# Mutating an antibody Fv against a Shewanella DUF1488 protein

A surface that mixes small hydroxyl groups, leucines and a lysine poses a chemical problem: a binder must cover nonpolar atoms without leaving polar ones short of partners. The target here, a DUF1488 domain-containing protein from Shewanella, presented such a site across helix, strand and loop.

Target sequence: MNQNLIFGDDVTALESAVRFSAQQQGQVIQCLISFSSLTKLSSLLVTVNNAVTVFEQIRFDIEELAEKAIKDELFEDDGSILL

Starting Fv: VH: EVQLQESGPSLVKPSQTLSLTCSVTGDSVTSHMWSWIRKFPGNKLEYMGYIFPDGDTHYHPSLKSRISITRDTSKNQHYLQLSSVTTEDTATYYCANFGYEYWGEGTLVTVSA VL: DIVLTQSPATLSVTPGDSVSLSCRASQSVLDVLHWYQQKSHESPRLLIKYASTRLSGIPSRFSGSGSGTDFTLSINSVETEDFGMYFCQQGHRVPLTFGGGTKLEIK

A model of the two together, with the target as the first chain:
């Protein structure tokens, strides 16, 4: 009853968050992690200029959080995951 | 041009809550990260915290138990609240944008019995 | 917390002299080190961002250098309007921190 997640390489810095995707059973789940969350996790001040670099440095921790949120069914109204 | 202006009382009694307002003109309070900084007697500057565009905050760890930074998007303002003040909180308080290119004029707050 | 140590605490100079102000960080801040001037009764004014990038409108006599832990602000041929406090600030890690300042005064 475990559902495997595959995280894509489509990491994109938006104005105040990083967008990335997960795939579950052929369905794409859009995920966002805010610059504030990235700052709290990394202790680096995150801005648009370093957001992708910081994301990649702690990518496994972020994917673990997203996997937990998906398993707990914490979807927004549009089907996305906000971290 | 972005302009910032602090306002609030200049005298606060110990144990009370210090409340300050930063009024922003020339940009939206939701478009940037905004910060509060204070300068103590003796020329020591201290970062107090940021409020991020999504409304989340980061605070200096030494202040975390008594600081709150909030905003009101309809008034284009953000606010500082510092509870349980002592005379050691006497300082000039500034608001500034991210990157600290734009600063308010500063407001001196004296904490005195 | 990253401690920034500025030296000297006070520099007494005559207009026309050239000076260097030091800022040393307790650990690397990469190039995310900024310099501010603050004159009496004024707000801080950002002079140099990212160690060496002078802001628009800042006179060319101001320059910054360094990376990692050792940084320098240089003022070539000090002018009378340059007297005041100078602070460094790191923006690399939270909490953000400032140096203790160097007072530049007329002698």
């Amino acid at each position: 009853m475990n559902q495997n997640l595959i995280f894509g390489d489509d990491v994109t810095a938006l104005e105040s968050a990083v967008r990335f995707s997960a795939q579950q059973q052929g369905q794409v789940i859009q995920c966002l992690i805010s610059f504030s969350s990235l700052t709290k996790l990394s202790s680096l001040l995150v801005t648009v200029n370093n957001a992708v670099t910081v994301f990649e440095q702690i990518r496994f921790d972020i994917e673990e959080l997203a996997e937990k949120a998906i398993k707990d069914e914490l979807f927004e109204d549009d089907g996305s995951i906000l971290l | 041009e972005v302009q910032l202006q602090e306002s609030g009382p200049s005298l606060v009694k110990p144990s009370q809550t210090l409340s300050l307002t930063c009024s922003v003109t020339g940009d939206s309070v939701t478009s940037h990260m905004w910060s509060w900084i204070r300068k103590f007697p003796g020329n020591k500057l201290e970062y107090m915290g940021y409020i991020f565009p999504d409304g989340d905050t980061h605070y200096h760890p030494s202040l975390k138990s008594r600081i709150s930074i909030t905003r009101d998007t309809s008034k284009n303002q953000h606010y500082l609240q510092l509870s349980s003040v002592t005379t050691e909180d006497t300082a000039t308080y500034y608001c500034a944008n991210f990157g600290y290119e734009y600063w308010g004029e500063g407001t001196l707050v004296t904490v005195s019995a | 917390d990253i401690v920034l140590t500025q030296s000297p605490a006070t520099l007494s100079v005559t207009p026309g002299d050239s000076v260097s102000l030091s800022c040393r960080a307790s650990q690397s801040v990469l190039d995310v080190l900024h310099w501010y001037q603050q004159k009496s009764h004024e707000s801080p004014r950002l002079l140099i961002k990212y160690a060496s990038t002078r802001l628009s409108g800042i006179p060319s006599r101001f320059s910054g250098s360094g990376s990692g832990t050792d940084f320098t602000l240089s003022i070539n041929s000090v002018e009378t309007e340059d007297f005041g406090m100078y602070f460094c600030q790191q923006g690399h890690r939270v909490p953000l921190t400032f140096g203790g300042g160097t007072k530049l005064e007329i002698k």

All structures and binding outcomes were computed rather than measured. Residues were numbered sequentially along each chain, and each design was compared with the parent sequence, the best found up to that point.

## Glutamine in place of heavy Asp54 and leucine in place of light Arg93

This design was predicted to underperform the parent sequence. Heavy Asp54 in CDR-H2 had hydrogen-bonded to target Ser36, and light Arg93 in CDR-L3 had packed against target Leu44. The variant could not be placed reliably, and the two effects were inseparable.

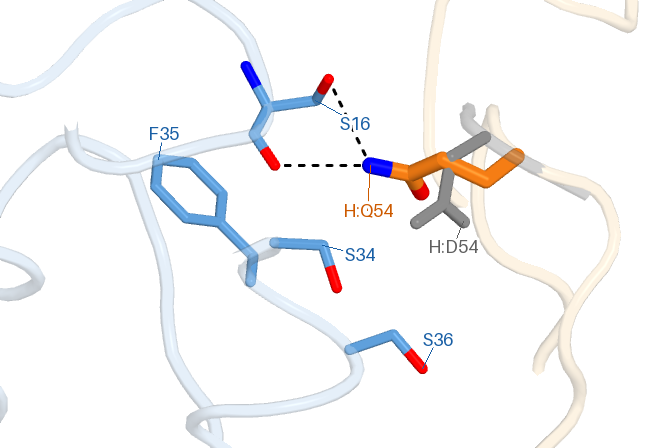
Glutamine in place of heavy Asp54 near target Ser34 and Ser36, with the old side chain gray, the new one orange and target residues blue. Dashes in these pictures mark polar contacts in a single prediction; the text goes by what most predictions agree on, which may be fewer bonds.

## Threonine in place of heavy Phe52

The computed effect on binding was unfavorable. The CDR-H2 ring had rested on target Phe35 and Ser36, a surface threonine was probably too small to cover. No dependable binding geometry emerged.

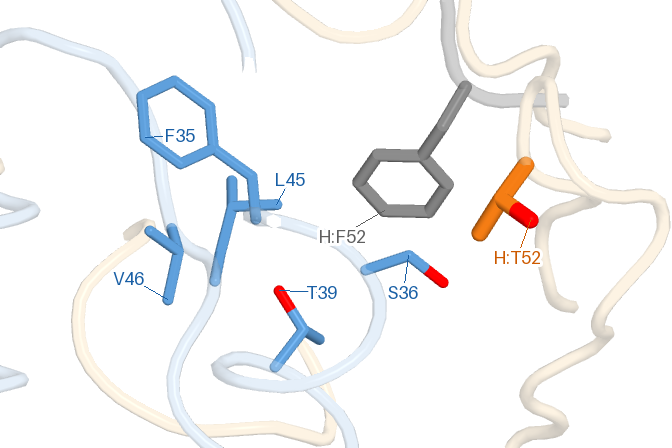
Threonine in place of heavy Phe52 near target Phe35 and Ser36.

## Isoleucine in place of heavy Phe98

Predicted binding strength was higher than for the parent sequence. In CDR-H3, phenylalanine had packed against target Leu45 and Thr47, whereas isoleucine made no persistent contact. Heavy Asp54 also lost its hydrogen bond to target Ser36, so the contacts left the gain unexplained. The mutation was carried forward.

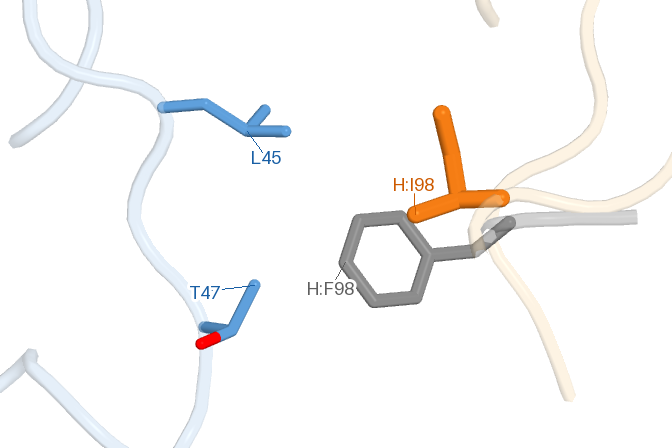
Isoleucine in place of heavy Phe98 near target Leu45 and Thr47.

## Threonine in place of heavy Phe52, alongside heavy Ile98

The modelled complex seemed more loosely bound. Phenylalanine had spanned target Phe35, Ser36 and Thr39, but threonine only grazed Ser36. The binder shifted, and heavy Asp56 lost its hydrogen bond to target Ser36 and salt bridge to target Lys40, suggesting that the ring positioned the loop.

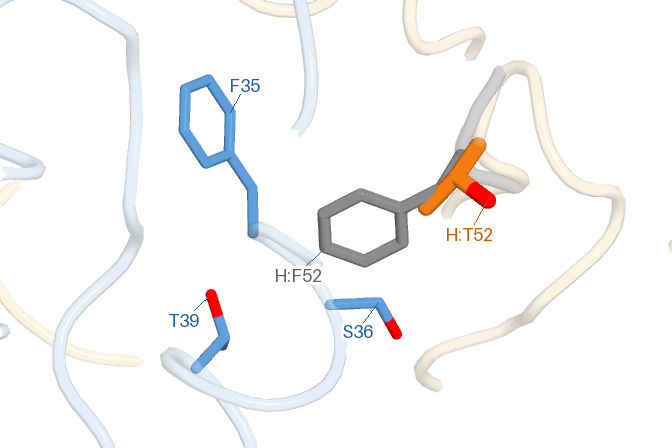
Threonine in place of heavy Phe52 near target Phe35, Ser36 and Thr39.

## Tryptophan in place of heavy Phe52

This design was predicted to perform like the parent sequence. Tryptophan preserved the ring's contacts, reached target Leu45 and hydrogen-bonded to target Ser36. A larger aromatic apparently fitted without adding benefit, and phenylalanine stayed.

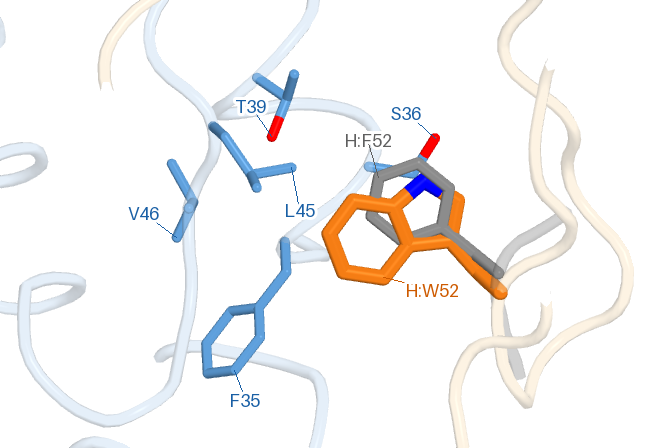
Tryptophan in place of heavy Phe52 near target Ser36, Thr39 and Leu45.

## Isoleucine in place of heavy Pro53

The predicted effect was favorable. Proline had no lasting target contact in the parent sequence, whereas isoleucine packed against target Ser16. Its branched side chain plausibly extended CDR-H2 coverage to this loop, and it was retained.

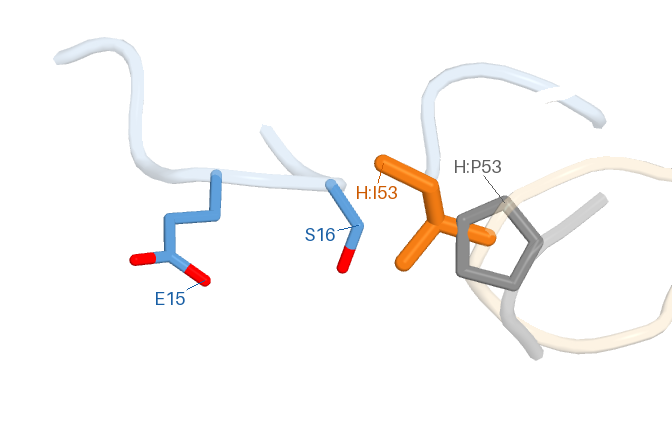
Isoleucine in place of heavy Pro53 near target Glu15 and Ser16.

## Aspartate in place of light Gly91

Computed binding strength fell below that of the parent sequence. Glycine in CDR-L3 had scarcely reached target Leu45, and aspartate packed against it. Holding a carboxylate against leucine probably cost hydration without supplying a polar partner.

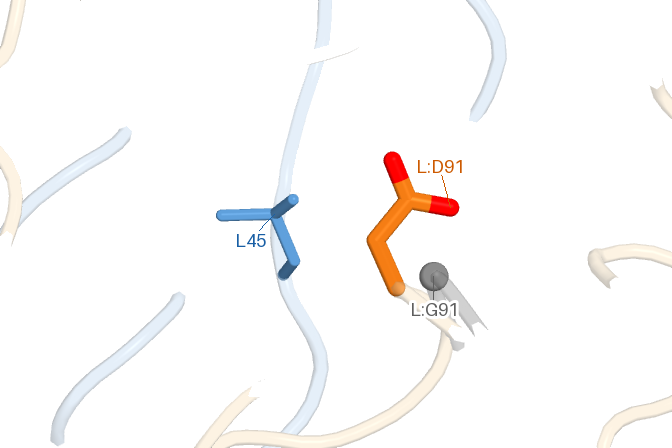
Aspartate in place of light Gly91 near target Leu45.

## Leucine in place of light Arg93

The complex was predicted to be much more loosely bound. Arginine had only skimmed the target loop from Ser42 to Leu45, while leucine packed against Ser43 and Leu44. The closer packing did not account for the loss.

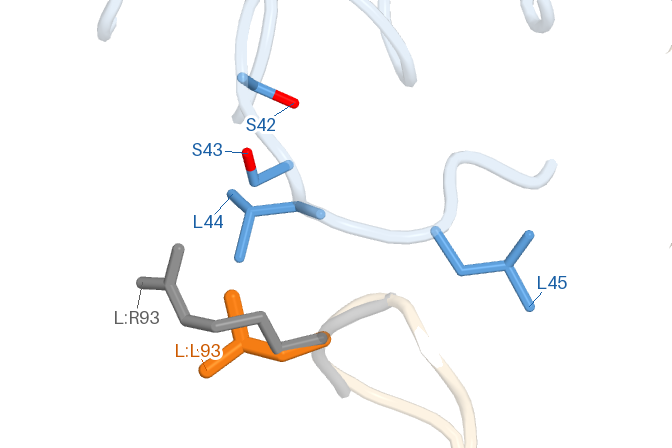
Leucine in place of light Arg93 near target Ser43 and Leu44.

## Arginine in place of heavy Asp54

This design was expected to underperform the parent sequence. Aspartate's hydrogen bond to target Ser36, present again in the parent, gave way to arginine packing against target Ser16. The salt bridge from heavy Asp56 to target Lys40 also disappeared. A long cation seemed a poor substitute for a short hydrogen-bond acceptor.

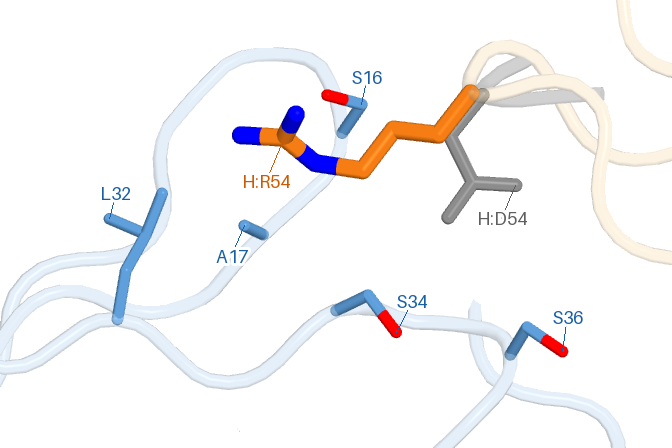
Arginine in place of heavy Asp54 near target Ser16 and Ser36.

## Lysine in place of heavy Asp56

The computed effect was strongly unfavorable. Aspartate had packed against and hydrogen-bonded to target Ser36 while pairing with target Lys40. Lysine merely brushed target Ser36 and Ser37, and its charge may have been repelled by Lys40.

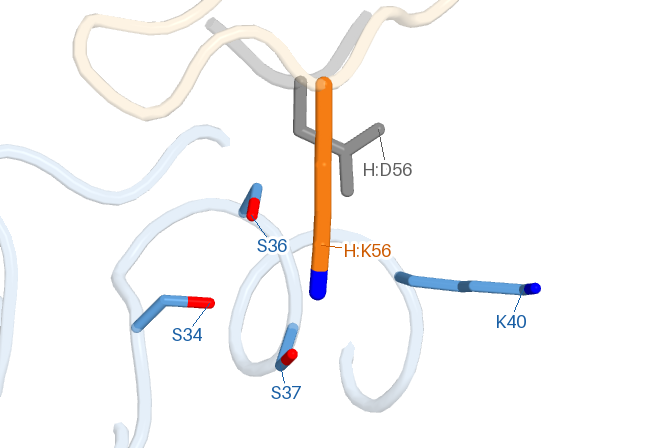
Lysine in place of heavy Asp56 near target Ser36 and Lys40.

## Glycine in place of heavy Asp56 and tyrosine in place of heavy His58

Predicted binding strength exceeded that of the parent sequence. Glycine gave up the salt bridge and barely reached target Ser36, and tyrosine lost histidine's marginal contact with target Lys40. Heavy Asp54, however, gained packing against target Ser34 and hydrogen bonds to the backbone of target Phe35 and Ser36. CDR-H2 may have settled more closely, although neither mutation could be credited alone. Both were carried forward.

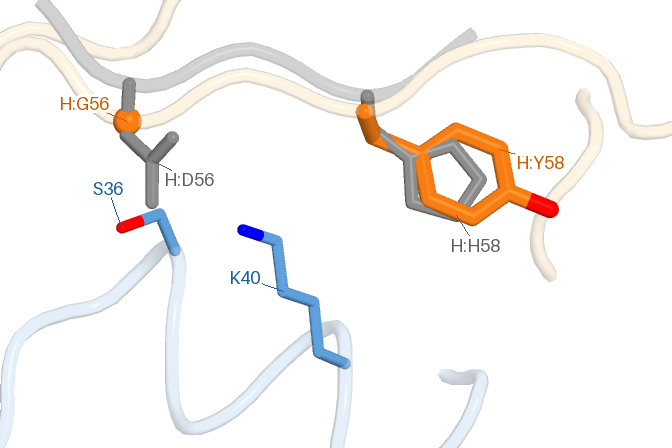
Glycine in place of heavy Asp56 and tyrosine in place of heavy His58 near target Ser36 and Lys40.

## Lysine in place of heavy Asp54

The modelled complex seemed far more loosely bound. Aspartate had hydrogen-bonded to target Ser36 and the adjoining backbone, and the lysine variant found no reliable placement. Unlike a carboxylate, its ammonium group could not accept hydrogen bonds, a likely cause.

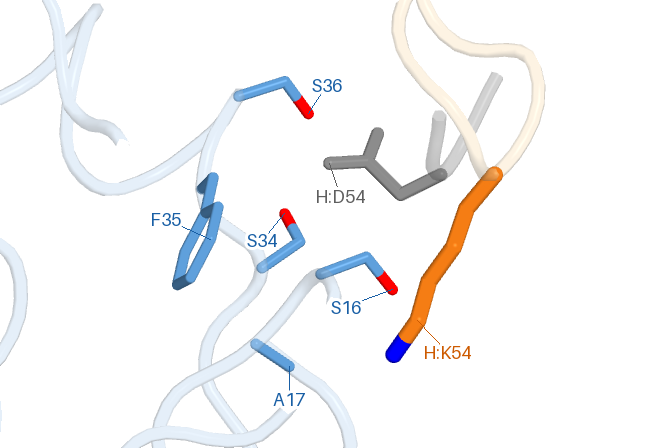
Lysine in place of heavy Asp54, laid onto the parent pose near target Phe35 and Ser36.

## Leucine in place of heavy Gly56

This design was predicted to trail the parent sequence. Leucine packed against target Ser36, which glycine had only grazed, and the heavy Thr57 backbone gained a hydrogen bond to it. Heavy Phe52 lost target Leu45, heavy Ile53 moved from target Ser16 to Glu15, and heavy Asp54 moved from target Ser34 to Ser16. The bulk apparently displaced its neighbors.

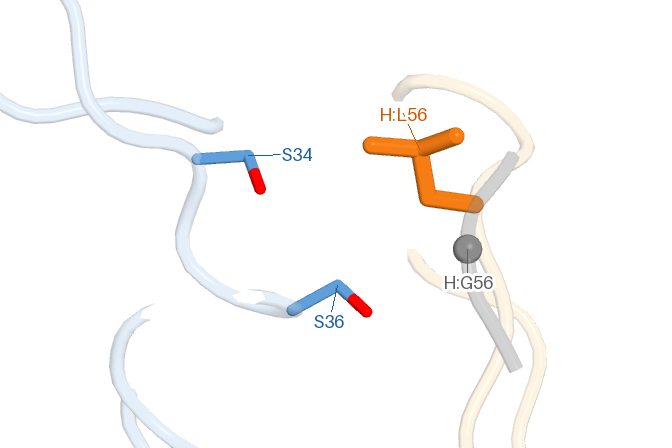
Leucine in place of heavy Gly56 near target Ser34 and Ser36.

## Tyrosine in place of heavy Phe52 and alanine in place of light His92

The predicted effect was strongly unfavorable. Tyrosine hydrogen-bonded to target Thr39 but lost phenylalanine's packing there and on target Leu45. Alanine kept the backbone hydrogen bond to Leu45 but lost histidine's packing on target Leu44. Heavy Ile53 and Asp54 also lost contacts. Reduced coverage may have mattered, but neither mutation was tested alone.

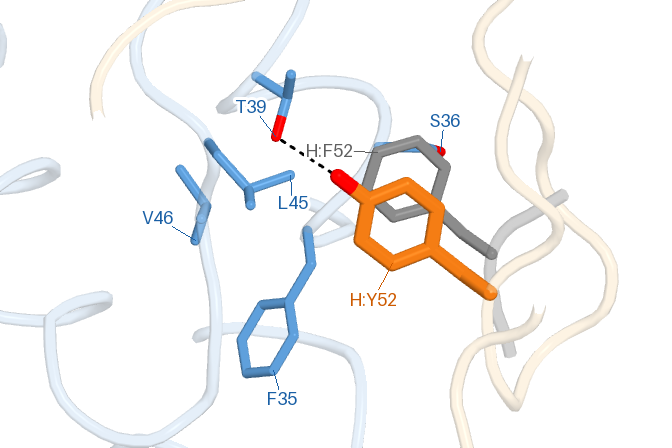
Tyrosine in place of heavy Phe52 near target Thr39 and Leu45.

## Glutamine in place of light Gly91 and serine in place of light Arg93

Computed binding strength was lower than for the parent sequence. Both positions made only glancing contact with the target loop around Leu45 before and after, which offered no clear explanation.

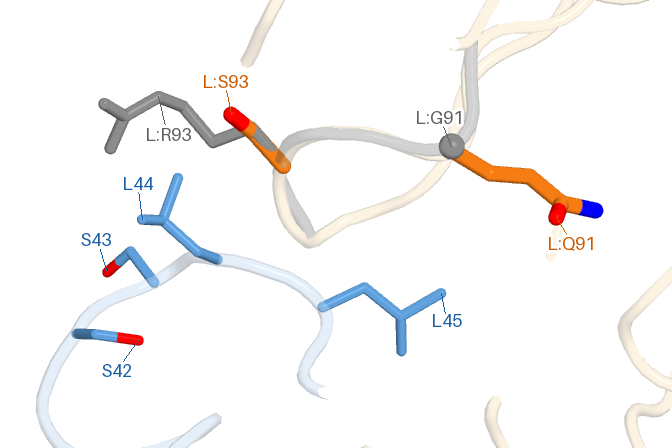
Glutamine in place of light Gly91 and serine in place of light Arg93 near target Ser43, Leu44 and Leu45.

## Aspartate in place of heavy Met33 and glycine in place of heavy Tyr100

The modelled complex seemed more tightly bound. Methionine in CDR-H1 had brushed target Leu45 and Val46, while tyrosine in CDR-H3 had no steady contact. Neither replacement engaged the target consistently, and heavy Phe52 lost target Phe35, so any benefit was presumably indirect. Both mutations were kept.

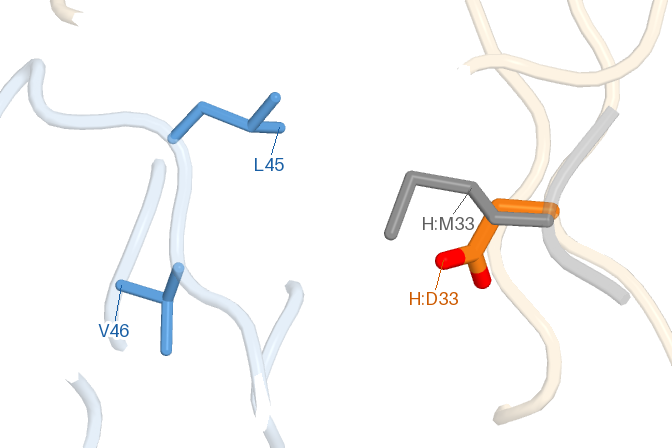
Aspartate in place of heavy Met33 near target Leu45 and Val46.

## Isoleucine in place of heavy Phe52 and tryptophan in place of light Val94

This design was predicted to fall far behind the parent sequence. Phenylalanine and valine had both packed against target Thr39 and Leu45, and valine had formed a backbone hydrogen bond with target Ser43. The variant had no trustworthy pose; ring loss, crowding by tryptophan or both could have been responsible.

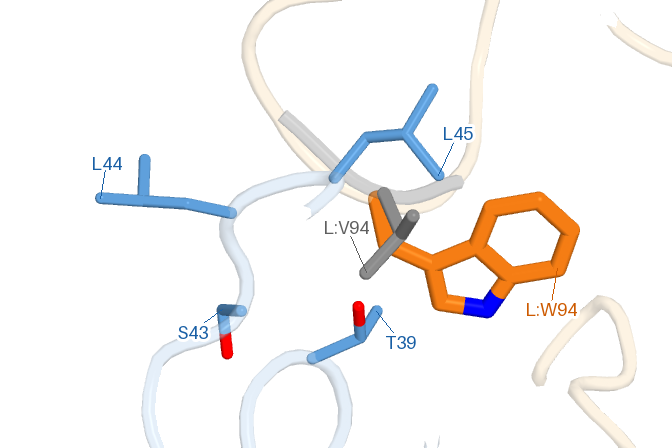
Tryptophan in place of light Val94, laid onto the parent pose near target Thr39, Ser43 and Leu45.

## Histidine in place of light Gly91 and arginine in place of light Leu96

The computed effect was strongly unfavorable. Both new CDR-L3 side chains packed against target Leu45, which leucine had covered and glycine had scarcely touched. Surrounding it with polar groups probably carried a desolvation cost, though their shares were unresolved.

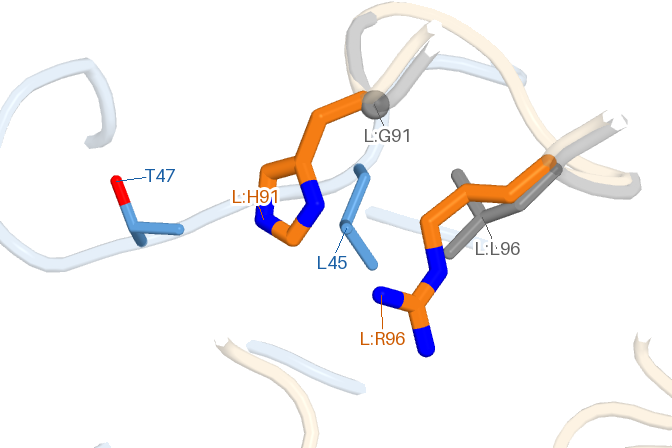
Histidine in place of light Gly91 and arginine in place of light Leu96 near target Leu45.

## What the predictions favored

The best design carried heavy Asp33, Ile53, Gly56, Tyr58, Ile98 and Gly100 with an unchanged light chain. It was predicted to bind far better than the starting Fv, through a confidently modelled interface.

Final Fv: VH: EVQLQESGPSLVKPSQTLSLTCSVTGDSVTSHDWSWIRKFPGNKLEYMGYIFIDGGTYYHPSLKSRISITRDTSKNQHYLQLSSVTTEDTATYYCANIGGEYWGEGTLVTVSA VL: DIVLTQSPATLSVTPGDSVSLSCRASQSVLDVLHWYQQKSHESPRLLIKYASTRLSGIPSRFSGSGSGTDFTLSINSVETEDFGMYFCQQGHRVPLTFGGGTKLEIK

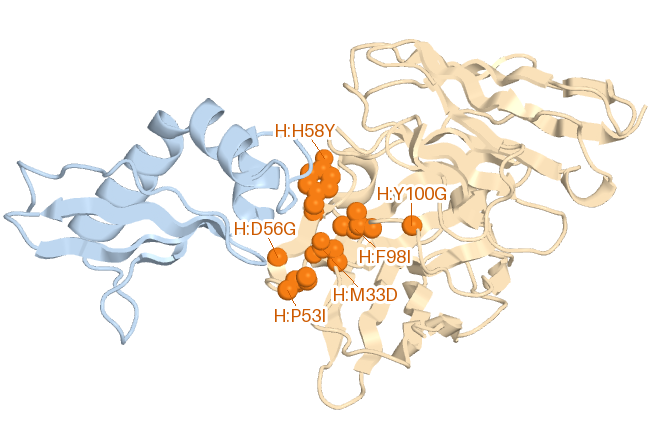
The final complex, with the target pale blue, the binder pale orange and side chains differing from the start as orange spheres.

The predictions favored nonpolar cover for target Leu45, supplied in the final model by heavy Phe52 and Ile98 and light Val94 and Leu96. Light His92 and Val94 held the same loop through backbone hydrogen bonds to target Leu45 and Ser43.

In CDR-H2, they favored phenylalanine or tryptophan at heavy 52, isoleucine at heavy 53 against target Ser16, and a short carboxylate at heavy 54 for target Ser36. Glycine at heavy 56, paired with Tyr58, was preferred to the salt bridge, and the heavy Thr57 backbone hydrogen-bonded to target Lys40.

The changes to avoid, by prediction, were cations at heavy 54 or 56, leucine at heavy 56, loss of the ring at heavy 52, polar side chains at light 91 and removal of light Arg93. Extra contact alone did not reliably improve predicted binding.